The target is a DUF6482 family protein from Pseudomonas aeruginosa.

Target sequence: MNMQDLAGRVQAGHIDALHLVSLEGGIYVLEAQMGGRAYPVEDDLGQPVSLRSVEHARQVLRGLDRVPVSLVS

Starting nanobody, numbered sequentially rather than by an antibody scheme: EVQLVESGGGLVQAGESLRLSCAASGSISRDYIAGWYRQPPGKQREGVAAIFSNGSTVYAESVKGRFAISKANAKNTVYLQMNSLRPEDTAVYYCKVIAFPRSYWGQGTQVTVSS

This is the structural model for those sequences.
Amino acid sequence: MNMQDLAGRVQAGHIDALHLVSLEGGIYVLEAQMGGRAYPVEDDLGQPVSLRSVEHARQVLRGLDRVPVSLVS
Amino acid sequence: EVQLVESGGGLVQAGESLRLSCAASGSISRDYIAGWYRQPPGKQREGVAAIFSNGSTVYAESVKGRFAISKANAKNTVYLQMNSLRPEDTAVYYCKVIAFPRSYWGQGTQVTVSS
């Protein structure tokens, strides 16, 4: 799902959690937990978003505070 | 319990190709991320490529266009095709599976690229 879809699903209460997954080497990806399944959070080109740091991820996820975020490594 | 075994490493010349394999024993959940990581001599381990359960991929900038990650679900196996190898690709390569809440590592396979 892209960021716009994620925001809409967070507002609708469909997202149980977000996992910030460390791939090491300064690469982080984001998964949304919904309905017992994991969905990559993607950019407008359909590619998984790639974040540089936990701080960058916090900036990207501002406004989605309703959903718990866990770092997964 | 899952065990990961890497294979396909070796010594090659710059410009050549290698294909790494990572075979998983045991049961893995349907929603996992599989990835390849490498530790160059004297350096920290770094991520190389990852593949999501839906088939989407991410790559380190240094390997984009040269490396391709893939999987064969029927064989419980993840691959890394490495083309146009360079001496700086020399490292121990590790397979990792992230199947929240657990992660699993292989023992590593050595890749050495001579000029």

Nothing was measured in the lab; all structures and effects on binding are computed predictions.

## Trial 1: S56G and F100I

For S56G with F100I, predicted binding to the target was far lower than for the parent, here the starting design. In the parent, Ser56 in CDR2 hydrogen-bonded to the target's Glu42 and rested on its Pro48, while Phe100 in CDR3 lay against the target's His19 and Val72. The edits removed a hydroxyl and an aromatic ring, but the variant could not be placed reliably, so its contacts offered no explanation.

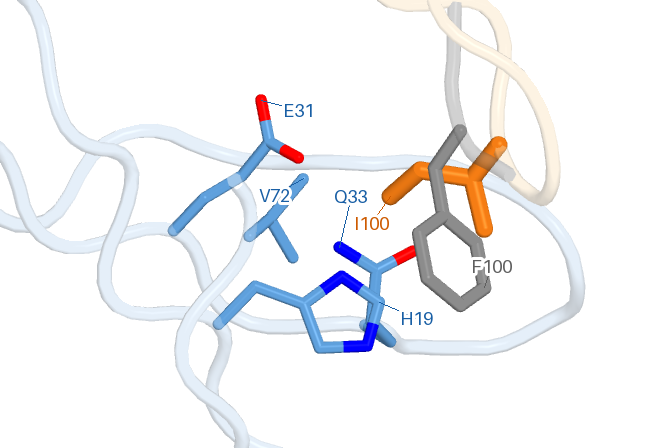
F100I near the target's His19 and Val72, with the old side chain gray, the new one orange and target residues blue. Throughout, dashed lines are the polar contacts of just the one model drawn; the text follows the consensus of the predictions, so the two can differ.

## Trial 2: F100I and R102Y

Pairing F100I with R102Y was expected to weaken the complex greatly. The ring facing the target's His19 and Val72 again became isoleucine, while the binder's Arg102, which had no lasting target contact, lost its charge. No convincing arrangement emerged, and neither CDR3 edit could be singled out.

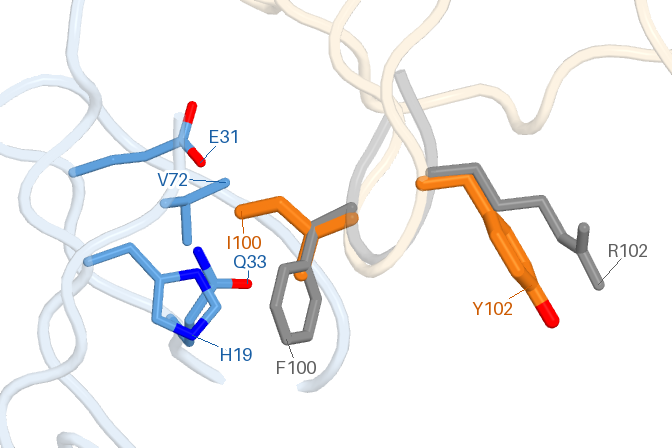
F100I and R102Y, with the target's His19, Glu31, Gln33 and Val72.

## Trial 3: R30A and K96Y

The R30A, K96Y variant showed sharply reduced predicted binding, with no dependable position on the target. Arg30 in CDR1 had pressed against the target's Arg37, so alanine removed a pairing of like charges. Lys96 in CDR3 had grazed the target's Glu24 and Ser73. Any relief from repulsion may have been outweighed by putting a bulky, neutral tyrosine near that glutamate.

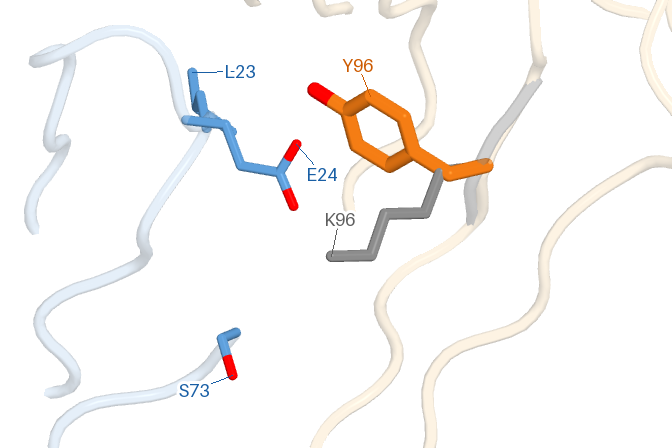
K96Y overlaid on the parent's pose, beside the target's Leu23, Glu24 and Ser73.

## Trial 4: I98L and S103H

When it came to I98L with S103H, modelled binding got much worse. In the parent's CDR3, Ile98 sat against the target's Val21, and Ser103 hydrogen-bonded to the target backbone at Ser73. Leucine branches at a different carbon from isoleucine, and histidine is much larger than serine. Either could have spoiled the fit, but the structure was too uncertain to tell.

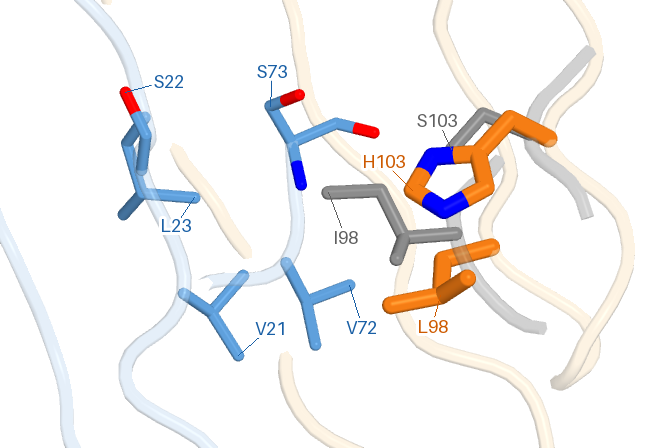
I98L and S103H overlaid on the parent's pose, near the target's Val21 and Ser73.

## Trial 5: A50Y and F52N

For A50Y with F52N, both in CDR2, computed binding was far lower. The binder's Ala50 had touched the target's Leu23, and its Phe52 had spread across the target's Val29, Glu31, Pro40 and Pro48. Tyrosine may have crowded the first site, while a small, polar asparagine would cover the second, mostly nonpolar patch poorly. The variant found no clear binding mode.

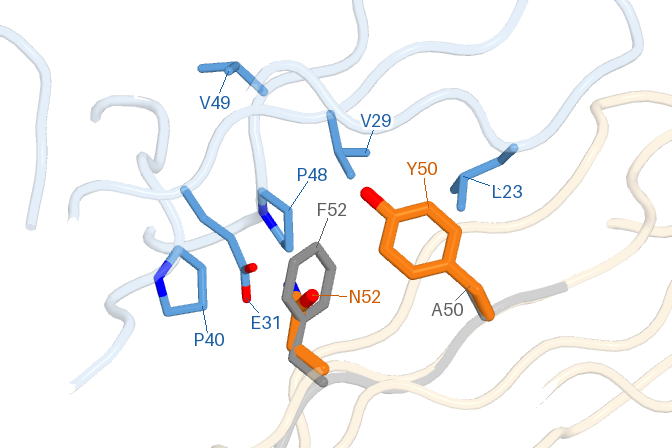
A50Y and F52N overlaid on the parent's pose, with the target's Leu23, Val29, Pro40 and Pro48.

## Trial 6: F52V and I98K

Together, F52V and I98K were expected to weaken the complex severely, and its geometry was left unresolved. Valine kept binder position 52 hydrophobic but lacked the ring's reach across the target's Val29, Pro40 and Pro48. Lysine put a charge where isoleucine had met the target's Val21. Both plausibly cost nonpolar contact.

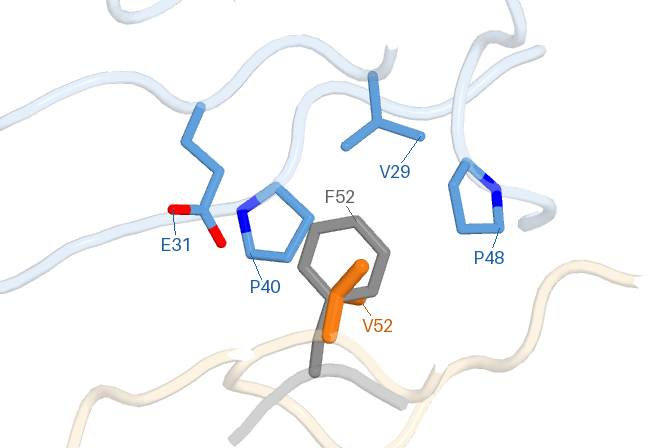
F52V beside the target's Val29, Glu31, Pro40 and Pro48.

## Trial 7: I33P and F100D

The I33P, F100D variant showed greatly reduced modelled binding and no trustworthy placement. Ile33 in CDR1 had leaned on the target's Val21 and Glu31; proline is shorter and restricts the backbone. Aspartate brought a charge to the spot where the binder's Phe100 had covered the target's His19 and Val72. Either change could have been responsible.

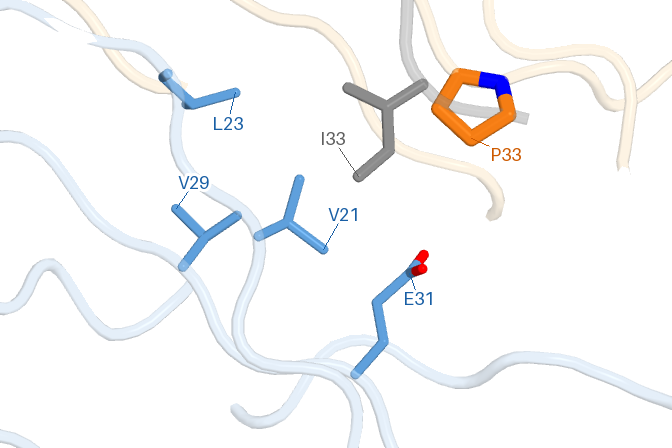
I33P overlaid on the parent's pose, near the target's Val21 and Glu31.

## Trial 8: R30Q and D31E

With R30Q and D31E, predicted binding got far worse. Asp31 in CDR1 had nestled against the target's Arg37 and Ala38, forming a salt bridge to the first and a hydrogen bond to the backbone of the second. Glutamine removed the like charge at binder position 30, and glutamate kept the acid at 31, but its extra carbon may have misaligned both bonds. No reliable structure was available to confirm this.

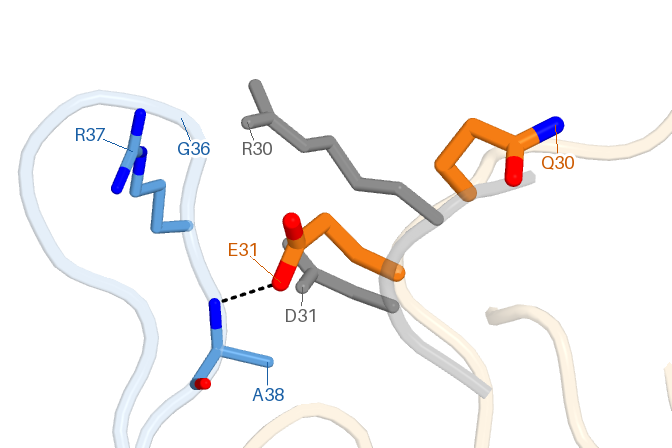
R30Q and D31E beside the target's Gly36, Arg37 and Ala38.

## Trial 9: N54T and F100I

For N54T with F100I, predicted binding was far higher, and this variant became the parent. Both positions kept their partners: Thr54 in CDR2 lay on the target's Pro40, and Ile100 on the target's His19 and Val72. Elsewhere, the binder's framework Gly47 gained backbone-to-backbone hydrogen bonds with the target's Leu23 and Glu24, while its Ile98 eased away from the target's Val21.

A subtle reseating of the nanobody may explain the gain. Neither edit can take sole credit, and F100I had fared poorly alongside other edits in trials 1 and 2.

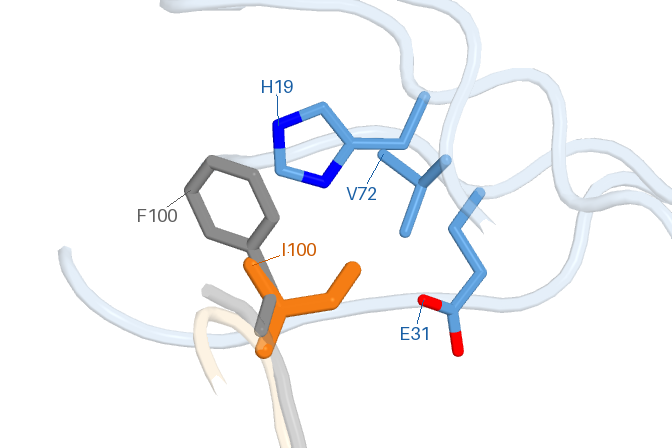
F100I with the target's His19, Glu31 and Val72.

## Trial 10: R30G and S103A

R30G with S103A was expected to leave the complex about as strong as before, and the parent was retained. Glycine gave up both contact and repulsion with the target's Arg37, and alanine lost the hydrogen bond to the target's Ser73. Neither interaction seemed essential, although opposing effects could have cancelled.

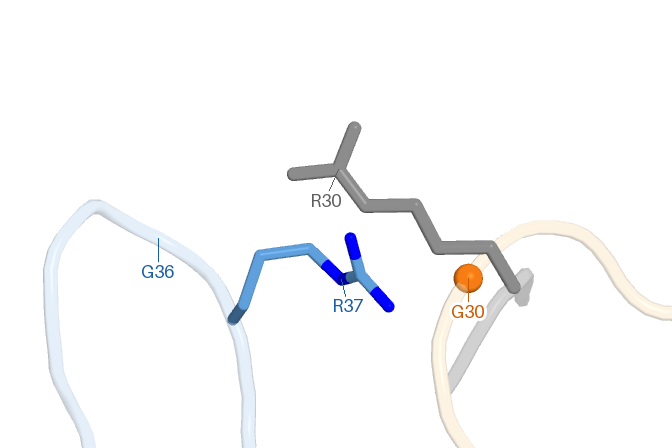
R30G next to the target's Gly36 and Arg37.

## Trial 11: I33Y and I98A

The I33Y, I98A variant showed much weaker computed binding and no settled orientation. In the parent, Ile33 fitted against the target's Val21 and Glu31, while Ile98 skimmed target residues including Val21, Leu23 and Val72. Tyrosine may have been too large for the first site, and alanine too small to fill the second.

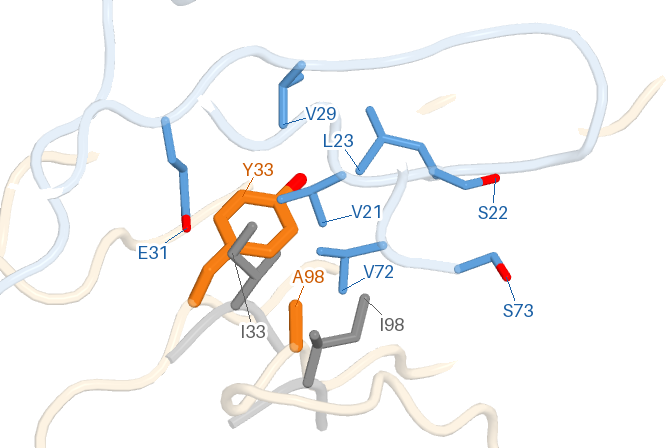
I33Y and I98A, with the target's Val21, Leu23, Glu31 and Val72.

## Trial 12: R30W and I98L

As for R30W with I98L, modelled binding got far worse, and the complex was poorly defined. Tryptophan replaced the arginine facing the target's Arg37 with a large rigid ring, and leucine reshaped a light contact near the target's Val21. Every variant altering the binder's Ile98 had fared badly, suggesting that its shape mattered, though it was never edited alone.

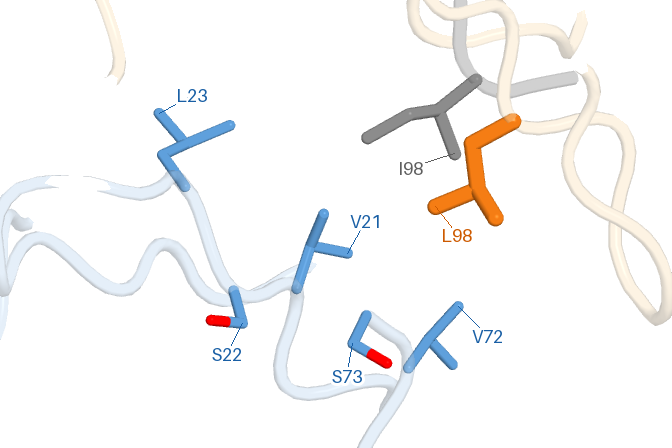
I98L near the target's Val21, Ser22, Leu23, Val72 and Ser73.

## Trial 13: R30H and T54V

For R30H with T54V, predicted binding was roughly steady, and neither edit was kept. Histidine only brushed the target's Arg37, where arginine had pressed close. Valine sat on the target's Pro40 as threonine had. Since those two have similar shapes, the threonine hydroxyl probably contributed little.

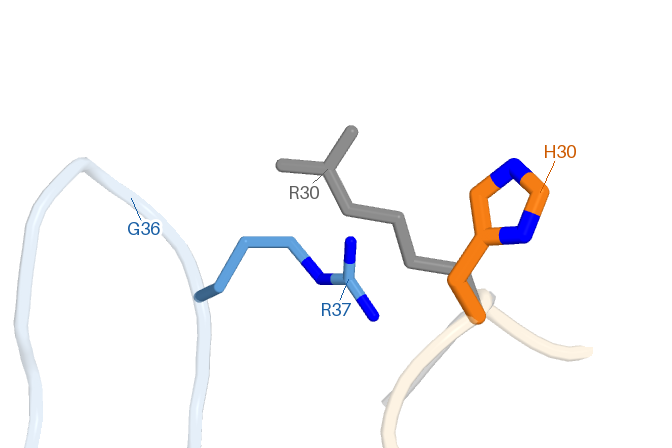
R30H beside the target's Gly36 and Arg37.

## Trial 14: S56D and V58T

The CDR2 edits S56D and V58T were expected to weaken the complex substantially. Aspartate replaced a hydrogen-bond partner of the target's Glu42 with a like charge. Threonine added a hydroxyl where the binder's Val58 had met the target's nonpolar Val29 and Pro48. Both looked chemically unfavorable, but the variant's position was too uncertain to check.

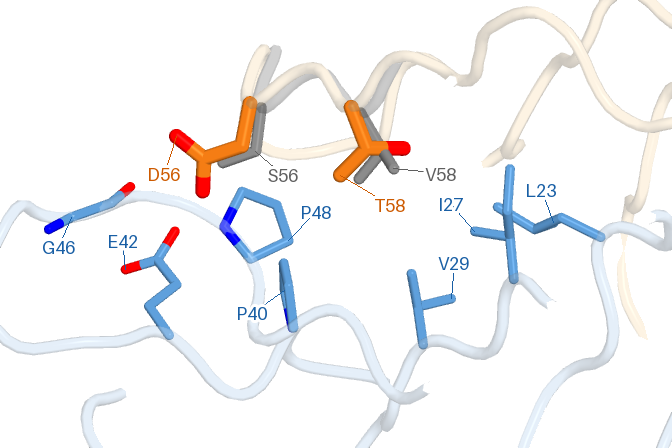
S56D and V58T overlaid on the parent's pose, with the target's Val29, Glu42 and Pro48.

## Trial 15: I33Y and T57M

The I33Y, T57M variant showed steeply reduced predicted binding and could not be seated with confidence. Thr57 in CDR2 had made only glancing contact with the target's Gln47 and Pro48. Tyrosine crowding the target's Val21 and Glu31 would fit both this result and trial 11, although the longer methionine could also have contributed.

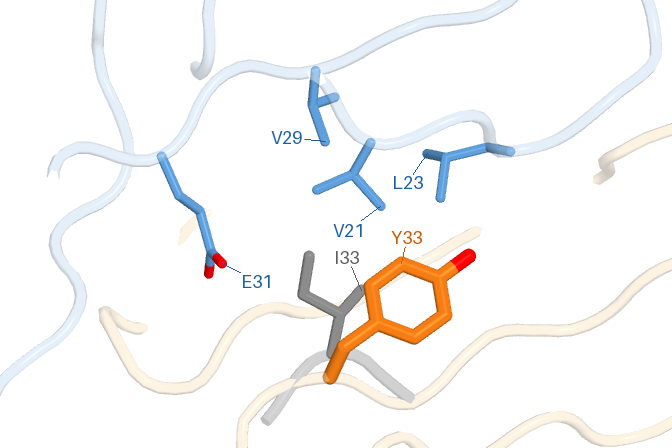
I33Y overlaid on the parent's pose, beside the target's Val21, Leu23, Val29 and Glu31.

## Trial 16: S29P and S56G

When it came to S29P with S56G, modelled binding got better, and both edits were kept. Position 29 in CDR1 had no persistent target contact before or after. Gly56 lost the hydrogen bond to the target's Glu42 and only grazed its Pro48. The binder's Ile98 settled back onto the target's Val21, while its Ala50 and Phe52 lost close contact with the target's Leu23 and Glu31, respectively.

These contacts did not readily explain the gain. Proline may have steadied CDR1, or glycine relaxed CDR2. S56G had also appeared in the poor variant of trial 1, so a failed pair need not rule out its individual edits.

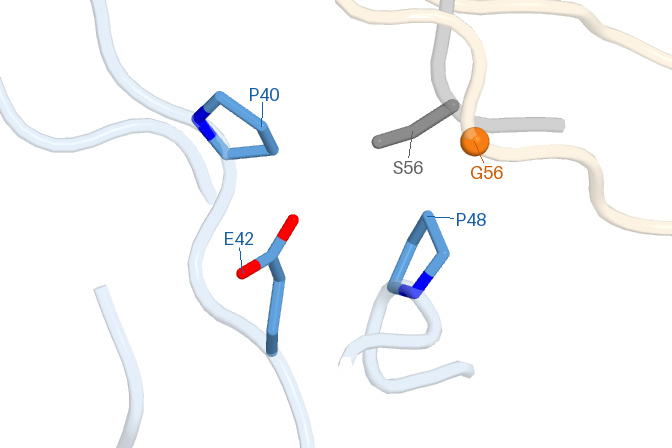
S56G near the target's Pro40, Glu42 and Pro48.

## What this target wants

The best design came from trial 16. It carried S29P, N54T, S56G and F100I, and was predicted to bind far better than the start, with a confidently modelled interface.

Final sequence: EVQLVESGGGLVQAGESLRLSCAASGSIPRDYIAGWYRQPPGKQREGVAAIFSTGGTVYAESVKGRFAISKANAKNTVYLQMNSLRPEDTAVYYCKVIAIPRSYWGQGTQVTVSS

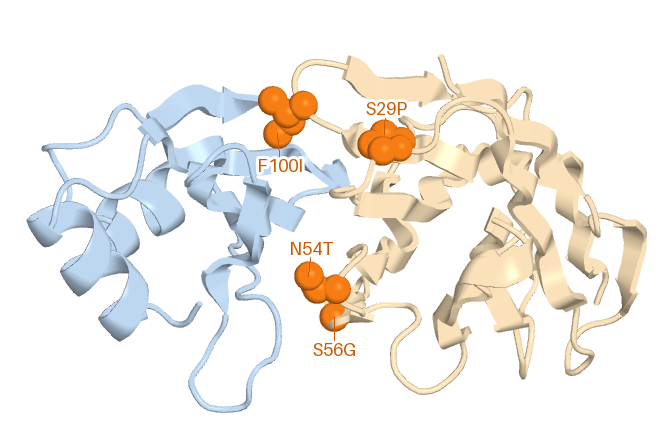
The final complex, with the target pale blue, the binder pale orange and side chains that differ from the start as orange spheres.

The predictions favored a largely hydrophobic binder surface with closely matched shapes. That meant isoleucines at 33 and 98 against the target's Val21, and an aromatic Phe52 and nonpolar Val58 over its Val29 and Pro48. A small branched residue at binder position 54 suited the target's Pro40, and isoleucine at 100, introduced with Thr54, suited the target's His19 and Val72.

Polar anchors completed the interface. The binder's short, acidic Asp31 held the target's Arg37 and Ala38. In the unedited framework, Tyr37 and the Gly47 backbone engaged the target's Leu23 and Glu24, and Arg45 formed a salt bridge to that glutamate.

Because edits came in pairs, the cautions are tentative. The predictions disfavored binder variants with tyrosine at 33, 50 or 96, proline at 33, a smaller residue at 52, a longer acid at 31, charge at 56 or 100, added polarity at 58, or any tested replacement of Ile98. They were more forgiving of glycine or histidine at 30, and of losing the serine hydrogen bonds at 56 and 103.